Engineer: The target is a DUF2147 domain-containing protein from Chryseolinea: MAIALFLSFGTTGFSVLSPAERIVGVWESEEKNLLIQISKEGGHYVGKMTYYQCATETIMRSRVDIENPDPKLVGRKLLGLKLVEQLSYQGNNVWGGGKIYDPNSGHTYDARVQLTNLNTVVVRGYWKFRWLGRSMVFNRRLESRSN

The starting minibinder is: MNFFFFFNFPYYRLQNVKNPAKLKALASAYGISLKDFLEFRRLYKGNEKIFEEKLKEFKKKKLQ

Structure prediction before any mutation:
Amino acid sequence: MAIALFLSFGTTGFSVLSPAERIVGVWESEEKNLLIQISKEGGHYVGKMTYYQCATETIMRSRVDIENPDPKLVGRKLLGLKLVEQLSYQGNNVWGGGKIYDPNSGHTYDARVQLTNLNTVVVRGYWKFRWLGRSMVFNRRLESRSN
Amino acid sequence: MNFFFFFNFPYYRLQNVKNPAKLKALASAYGISLKDFLEFRRLYKGNEKIFEEKLKEFKKKKLQ
Repeated sequence: MAIALFLSFGTTGFSVLSPAERIVGVWESEEKNLLIQISKEGGHYVGKMTYYQCATETIMRSRVDIENPDPKLVGRKLLGLKLVEQLSYQGNNVWGGGKIYDPNSGHTYDARVQLTNLNTVVVRGYWKFRWLGRSMVFNRRLESRSN
Repeated sequence: MNFFFFFNFPYYRLQNVKNPAKLKALASAYGISLKDFLEFRRLYKGNEKIFEEKLKEFKKKKLQ
């Protein structure tokens, strides 16, 4: 987890990063029930689910991807799952061209992420054929476990 | 959570799985027969914590 050294992104340090790298970090949903760690992989950005709210840590570590449409994938763990993949920076604090997987429904959507300020992103999933899109607000966390 | 459609994780979604291929794959992932998986799901619905505990106990017996 030590990418970028979990630098404290106080306002003074953020301005030296490339615009595309502004998305990197740990992001907490507005309801504080989901953490996504966004990192760079092979020229694009991915987001892994590193926490989701459930009754116990044992349950959080044991739940599997039961709604996945491919039966061969239903046994994979939810914790650590790549929810967001293939994001590319498109300018103007927008990352797009990627996919977001919703393990609650088993559906995969087109993904767009917009950084609205240094510590807030809006993650939008939309159905590329017909379904209306939905958005979710995430706030940047400074938490680091790399000590 | 206002946007439960994407990131809402209902506690007992196992109760809603009906697809036969999925049920077989889940039973396999939990390391038990389909019959036993369905029995565990029915017996412990509404209590995922107990479901996990009993499943662990059952698997220990199975390894004998």

Analyst: Nothing here is measured at the bench; every structure and outcome is a computed prediction.

Engineer: Are N2Q, F9Y and A25Q together harmful or helpful to the complex?

Analyst: Harmful, by prediction. Originally, F9 in the binder's opening loop rests against target Y52, first-helix A25 grazes target P71 and V74, and N2 has no steady partner. The variant cannot be placed reliably, so no single replacement can be blamed. The starting design remains the reference.

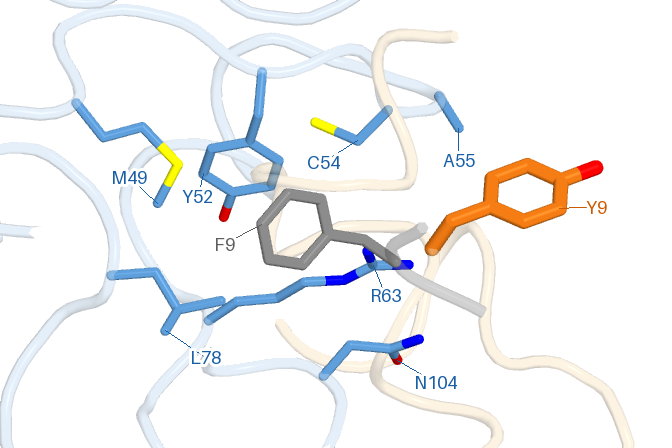
F9Y near target M49, Y52 and L78, overlaid on the earlier pose, with the old side chain gray, the new one orange and the target blue. Only one of the repeated predictions is pictured each time, with dashes for its possible hydrogen bonds; only those that persist from model to model count as bonds in the text.

Engineer: Say whether F5L with F6Y raises binding.

Analyst: It doesn't; predicted binding is flat. Both loop phenylalanines only brushed the target. Now the pose shifts, L5 leans on target R134, Y6 makes a backbone hydrogen bond with target N104, and binder F3 gains contacts. These bring no net benefit, and neither replacement is kept.

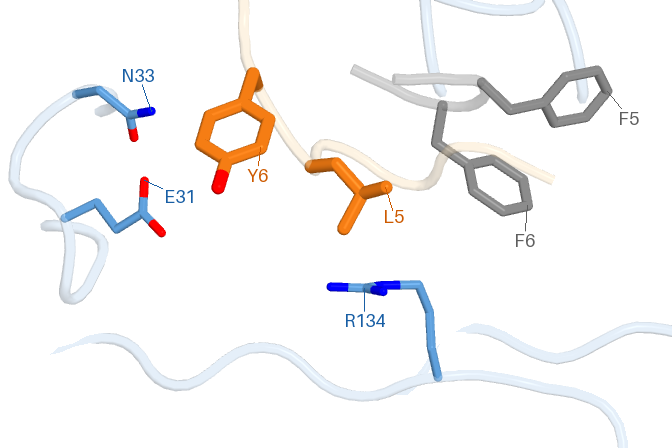
F5L and F6Y with target E31, N33 and R134.

Engineer: If we introduce F6G and K49Q, should we expect improvement?

Analyst: No, expect no meaningful change. Glycine gives up F6's faint contact with target P103 and N104, while position 49, in the third helix, skims target I59 either way. Neither side chain seems to contribute much at this stage. The reference stands.

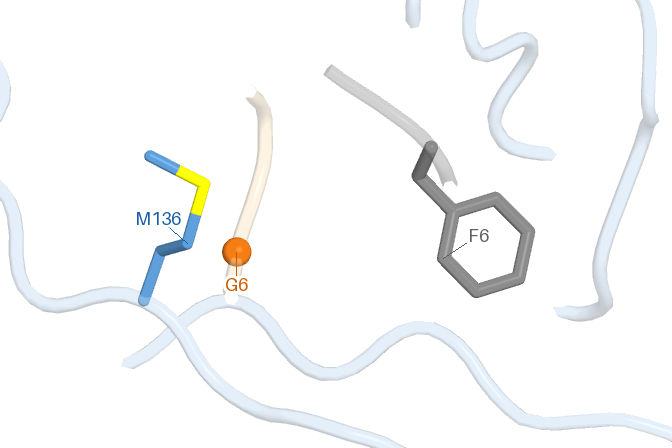
F6G with target M136.

Engineer: How should the K56V, K60Q variant rank against the reference?

Analyst: Far above it in the predictions, so it becomes the reference. Neither third-helix lysine had a steady partner, whereas V56 and Q60 both settle against target T58. Binder E52 also takes over from E48 in a salt bridge with target R63. Shorter, uncharged side chains may let the helix sit better near that arginine, though their separate effects are unknown.

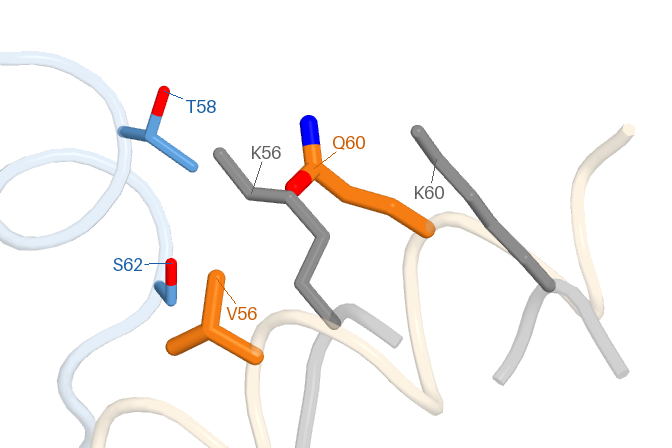
K56V and K60Q with target T58 and S62.

Engineer: Would F51L, V56K and Q60K help or harm?

Analyst: They are predicted to do great harm, and are dropped. Lysines return to both positions that touched target T58, and no dependable pose emerges. That fits a preference for uncharged residues there, but F51, although not a steady contact, might support the binder's fold.

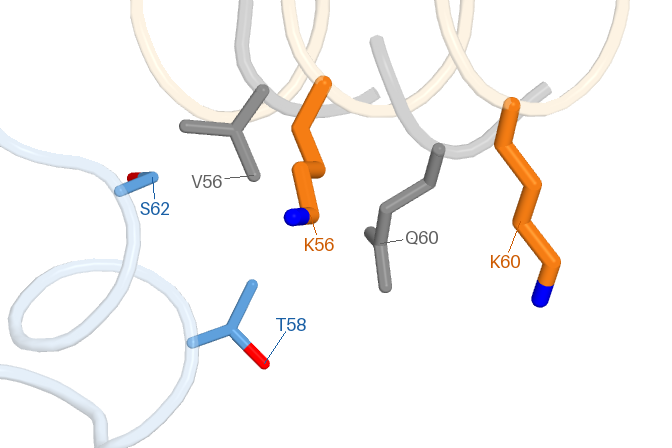
V56K and Q60K with target T58 and S62.

Engineer: Do Y12H and R13Q raise binding?

Analyst: They don't; predicted binding falls sharply, and the reference holds. In the loop, H12 retains tyrosine's contacts with target R63 and I66 and its hydrogen bond to the target's V64 backbone. Q13 loses only arginine's light touch on target I66. The contacts don't explain so large a drop.

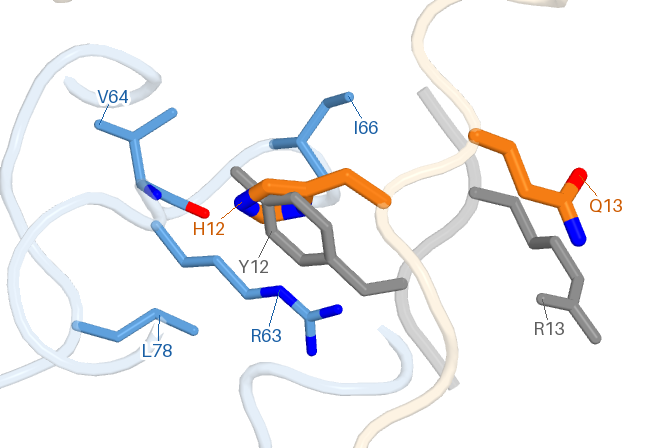
Y12H and R13Q with target R63, V64, I66 and L78.

Engineer: Should we expect improvement from F9N and K22L?

Analyst: No, expect a steep decline, with no trustworthy pose. Asparagine removes the ring lying against target Y52. Leucine cannot make the hydrogen bond from first-helix K22 to the target's N68 backbone. Either loss could matter, and both residues stay as they were.

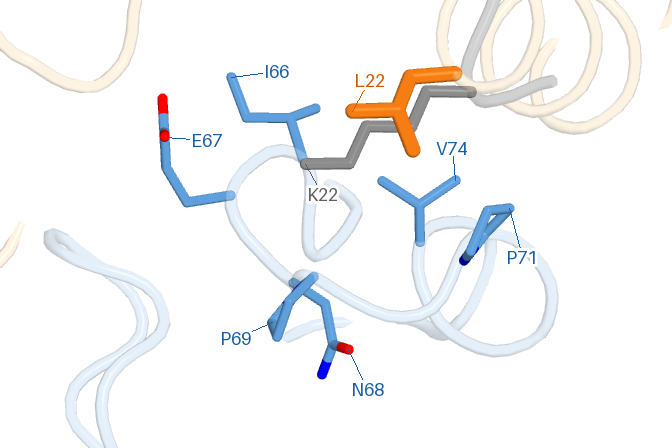
K22L with target N68, P69, P71 and V74.

Engineer: Where do N2S, L26I and I32V together rank?

Analyst: Above the reference, by prediction, and all are carried forward. Previously unengaged, loop position 2 forms a backbone hydrogen bond with target Y109. First-helix I26 keeps leucine's contacts with target I66 and V74 and adds V64, so its branching may suit this hydrophobic patch. Loop position 32 stays out of contact. The credit belongs to the set.

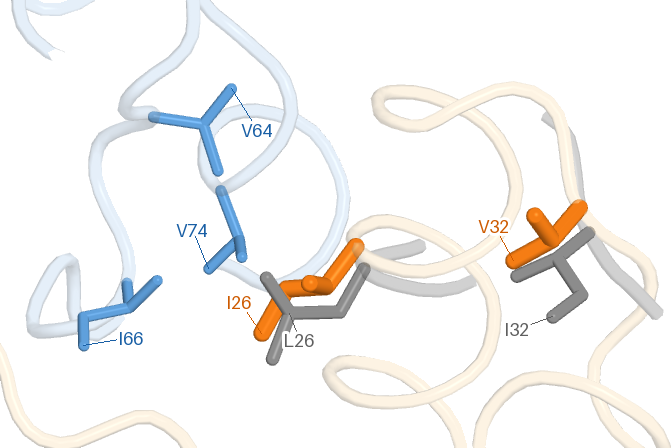
L26I and I32V with target V64, I66 and V74.

Engineer: Is A21E with Y30F helpful or harmful?

Analyst: Harmful in the model, so neither is kept. In the first helix, E21 touches target P71 as alanine did, but puts a charge beside a nonpolar ring. F30, lacking tyrosine's hydroxyl, loosens its contact with target S62. Binder F9 also loses target M49 and P103.

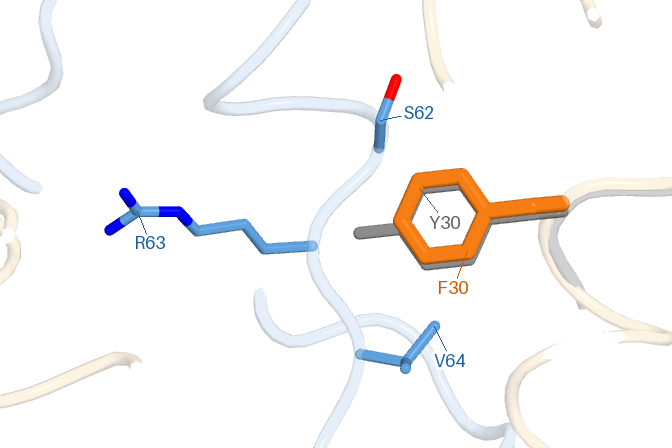
Y30F with target S62, R63 and V64.

Engineer: Say whether V17I, A21E and Y30F together raise binding.

Analyst: They don't; they lower predicted binding and are discarded. Loop residue I17 meets target I66 just as valine did, and E21 still meets target P71. This time F30 stays against target S62, so losing that contact cannot explain both declines.

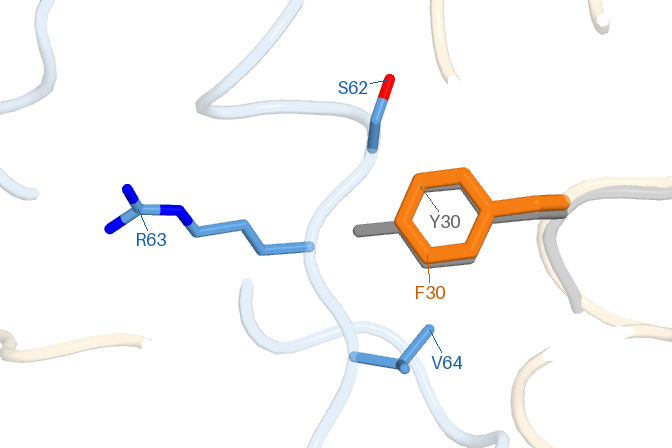
Y30F beside target S62, R63 and V64.

Engineer: If we introduce Y30F and K59L, should the binder improve?

Analyst: No, expect a large decline; the reference stays. F30 moves from target S62 to V64. Third-helix K59 sat near the like-charged target K77, while L59 just grazes target S62. Removing an apparent repulsion is evidently not enough, and binder F9 again loses target M49.

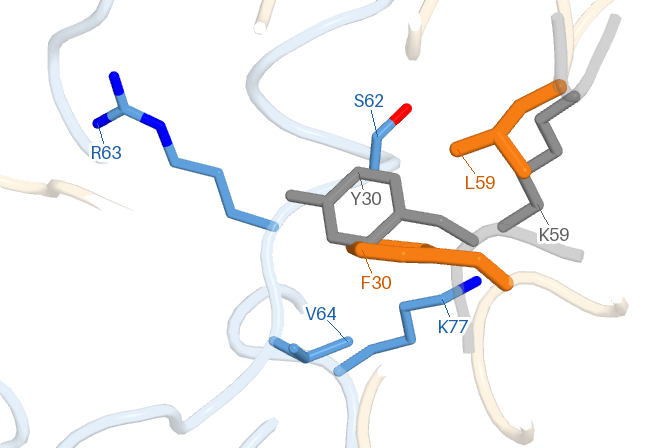
Y30F and K59L with target S62, V64 and K77.

Engineer: How does F7Q with K59L rank?

Analyst: Below the reference in the predictions, so it is set aside. Loop position 7 trades faint contact with target E31 and N33 for faint contact with N104. L59 finds no steady partner, and binder F9, Y11 and A25 each lose a contact. K59L is a possible cause, but is not isolated.

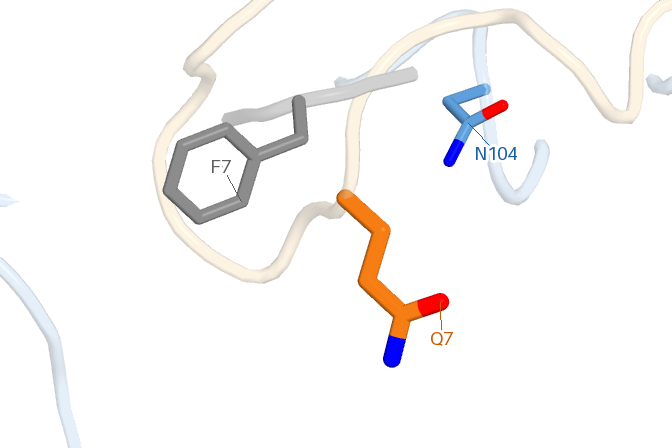
F7Q with target N104.

Engineer: Do F9V and Y12E harm or help the complex?

Analyst: They harm it badly, by prediction, and are not kept. F9 spanned target M49, Y52, P103 and N104; the smaller valine scarcely reaches N104. E12 loses tyrosine's hydrogen bond and its contacts with target R63, I66 and L78. Both largely nonpolar sites appear to suit a broad ring.

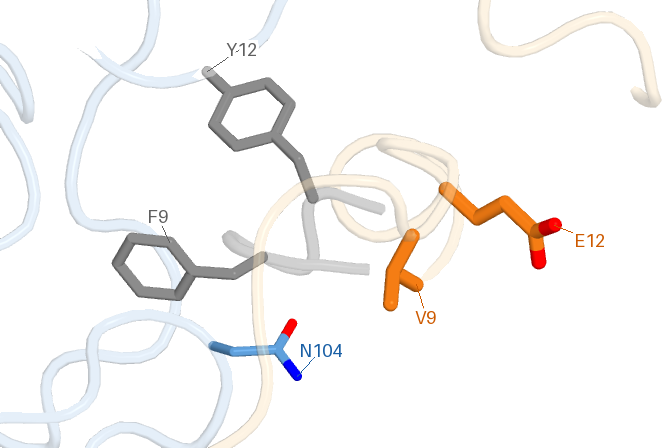
F9V and Y12E with target N104.

Engineer: Does combining F3Y, F9Y and L14Q raise binding?

Analyst: It doesn't; modelled binding drops steeply as the pose shifts, leaving the reference unchanged. Loop residue F3 lay against target I100, R134 and M136, but Y3 only brushes R134. Y9 leaves phenylalanine's site and skims target R63, while Q14 keeps leucine's contact with target I66. The added hydroxyls may fit poorly among nonpolar neighbours.

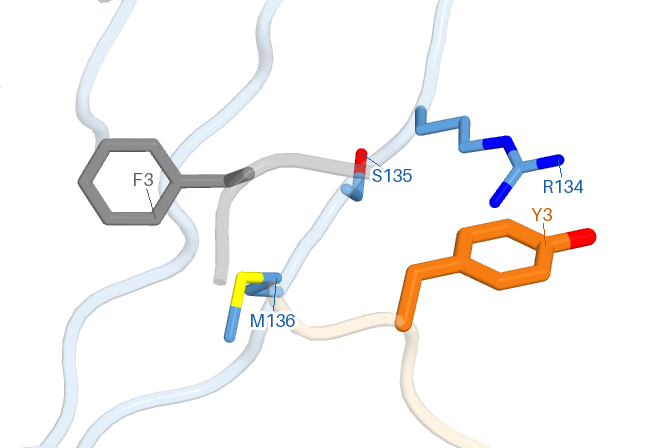
F3Y with target R134, S135 and M136.

Engineer: Should we expect F7Q and N16R to improve the binder?

Analyst: Yes, improvement is expected, and this becomes the reference. Where F7 grazed the target, Q7 makes a backbone hydrogen bond with target N104, and binder F5 gains target Y109, G125 and R134. Loop position 16 has no steady contact before or after. Since F7Q declined alongside K59L, its companion replacement seems to matter.

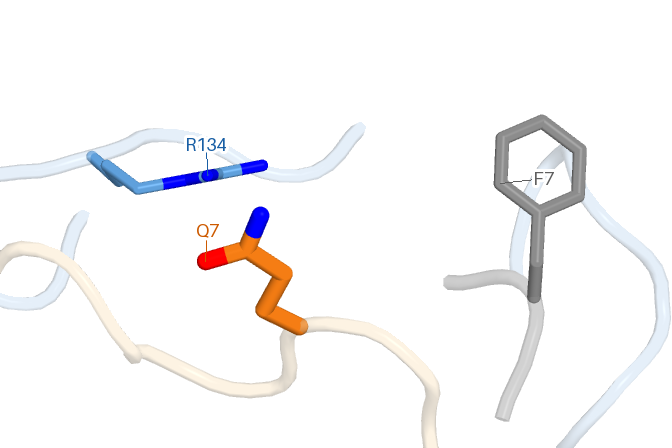
F7Q with target R134.

Engineer: How should V17I, N19D and K59L together be ranked?

Analyst: Far below the reference, by prediction, so they are dropped. I17 still touches target I66, loop position 19 still grazes target P71, and L59 gains no partner for leaving target K77. Farther away, binder F6 loses target Y101 and D102. The local contacts offer little explanation.

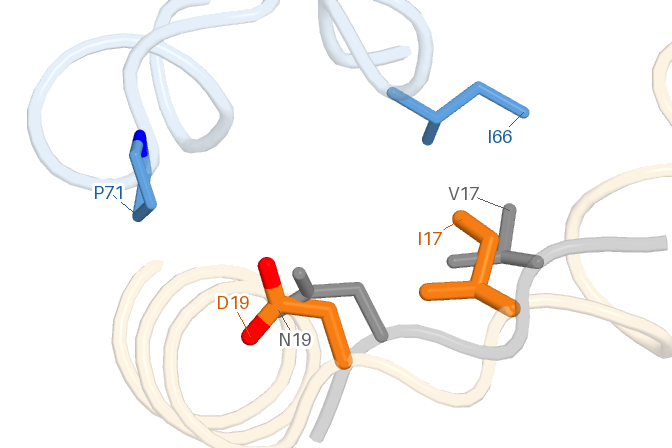
V17I and N19D with target I66 and P71.

Engineer: Are Y11E, Q15L and V17I harmful or helpful?

Analyst: Very harmful in the model, which finds no reliable arrangement; none is kept. In the loop, Y11 lay against target N104 with a backbone hydrogen bond, V17 touched target I66, and Q15 had no steady partner. Exchanging Y11's ring for a charge is a plausible cause, though not separable from the others.

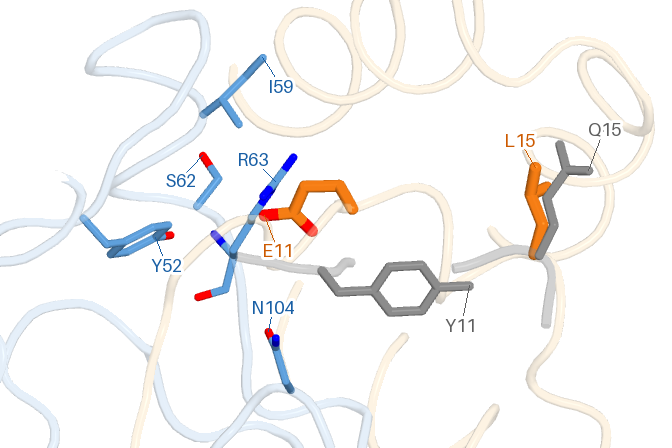
Y11E and Q15L overlaid on the earlier pose, with target Y52, R63 and N104.

Engineer: Say whether Y11N, Y12M and E52Y raise binding.

Analyst: They don't; predicted binding is far lower, and the reference stands. The pose shifts, and N11 and M12 lose the tyrosines' hold on the target. Binder Y52 meets target I59, S62 and R63 but gives up glutamate's salt bridge. That new packing apparently cannot offset the losses.

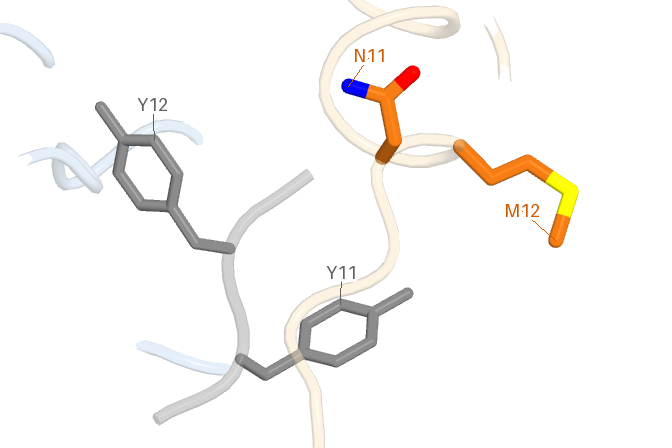
Y11N and Y12M, with the old binder laid onto the new pose.

Engineer: Which design comes out best overall?

Analyst: The one carrying N2S, F7Q, N16R, L26I, I32V, K56V and K60Q, predicted to be far better than the start, with a confident interface: MSFFFFQNFPYYRLQRVKNPAKLKAIASAYGVSLKDFLEFRRLYKGNEKIFEEKLVEFKQKKLQ

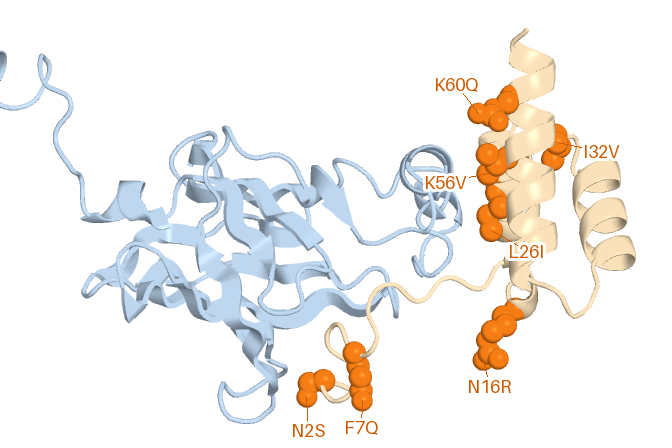
The final complex, with the target pale blue, the binder pale orange and the changed side chains as orange spheres.

Engineer: What does this target want from a binder?

Analyst: The predictions favor an aromatic-rich loop: F5 and F6 around target I100 and M136, F9 against target M49 and Y52, Y11 at target N104, and Y12 beside target I66 and L78. Backbone hydrogen bonds support it, including Q7's with target N104.

In the first helix, they favor K22 reaching the target's N68 backbone, hydrophobic I26 against target I66 and V74, and Y30 at target S62. In the third, they favor acidic E52 opposite target R63 and uncharged residues at 56 and 60, near target T58.

They argue against replacing F9, Y11 or Y12, even with another aromatic at 9 or 12. Every variant containing V17I, A21E, Y30F or K59L also ranks lower, although each of these is seen only in combination.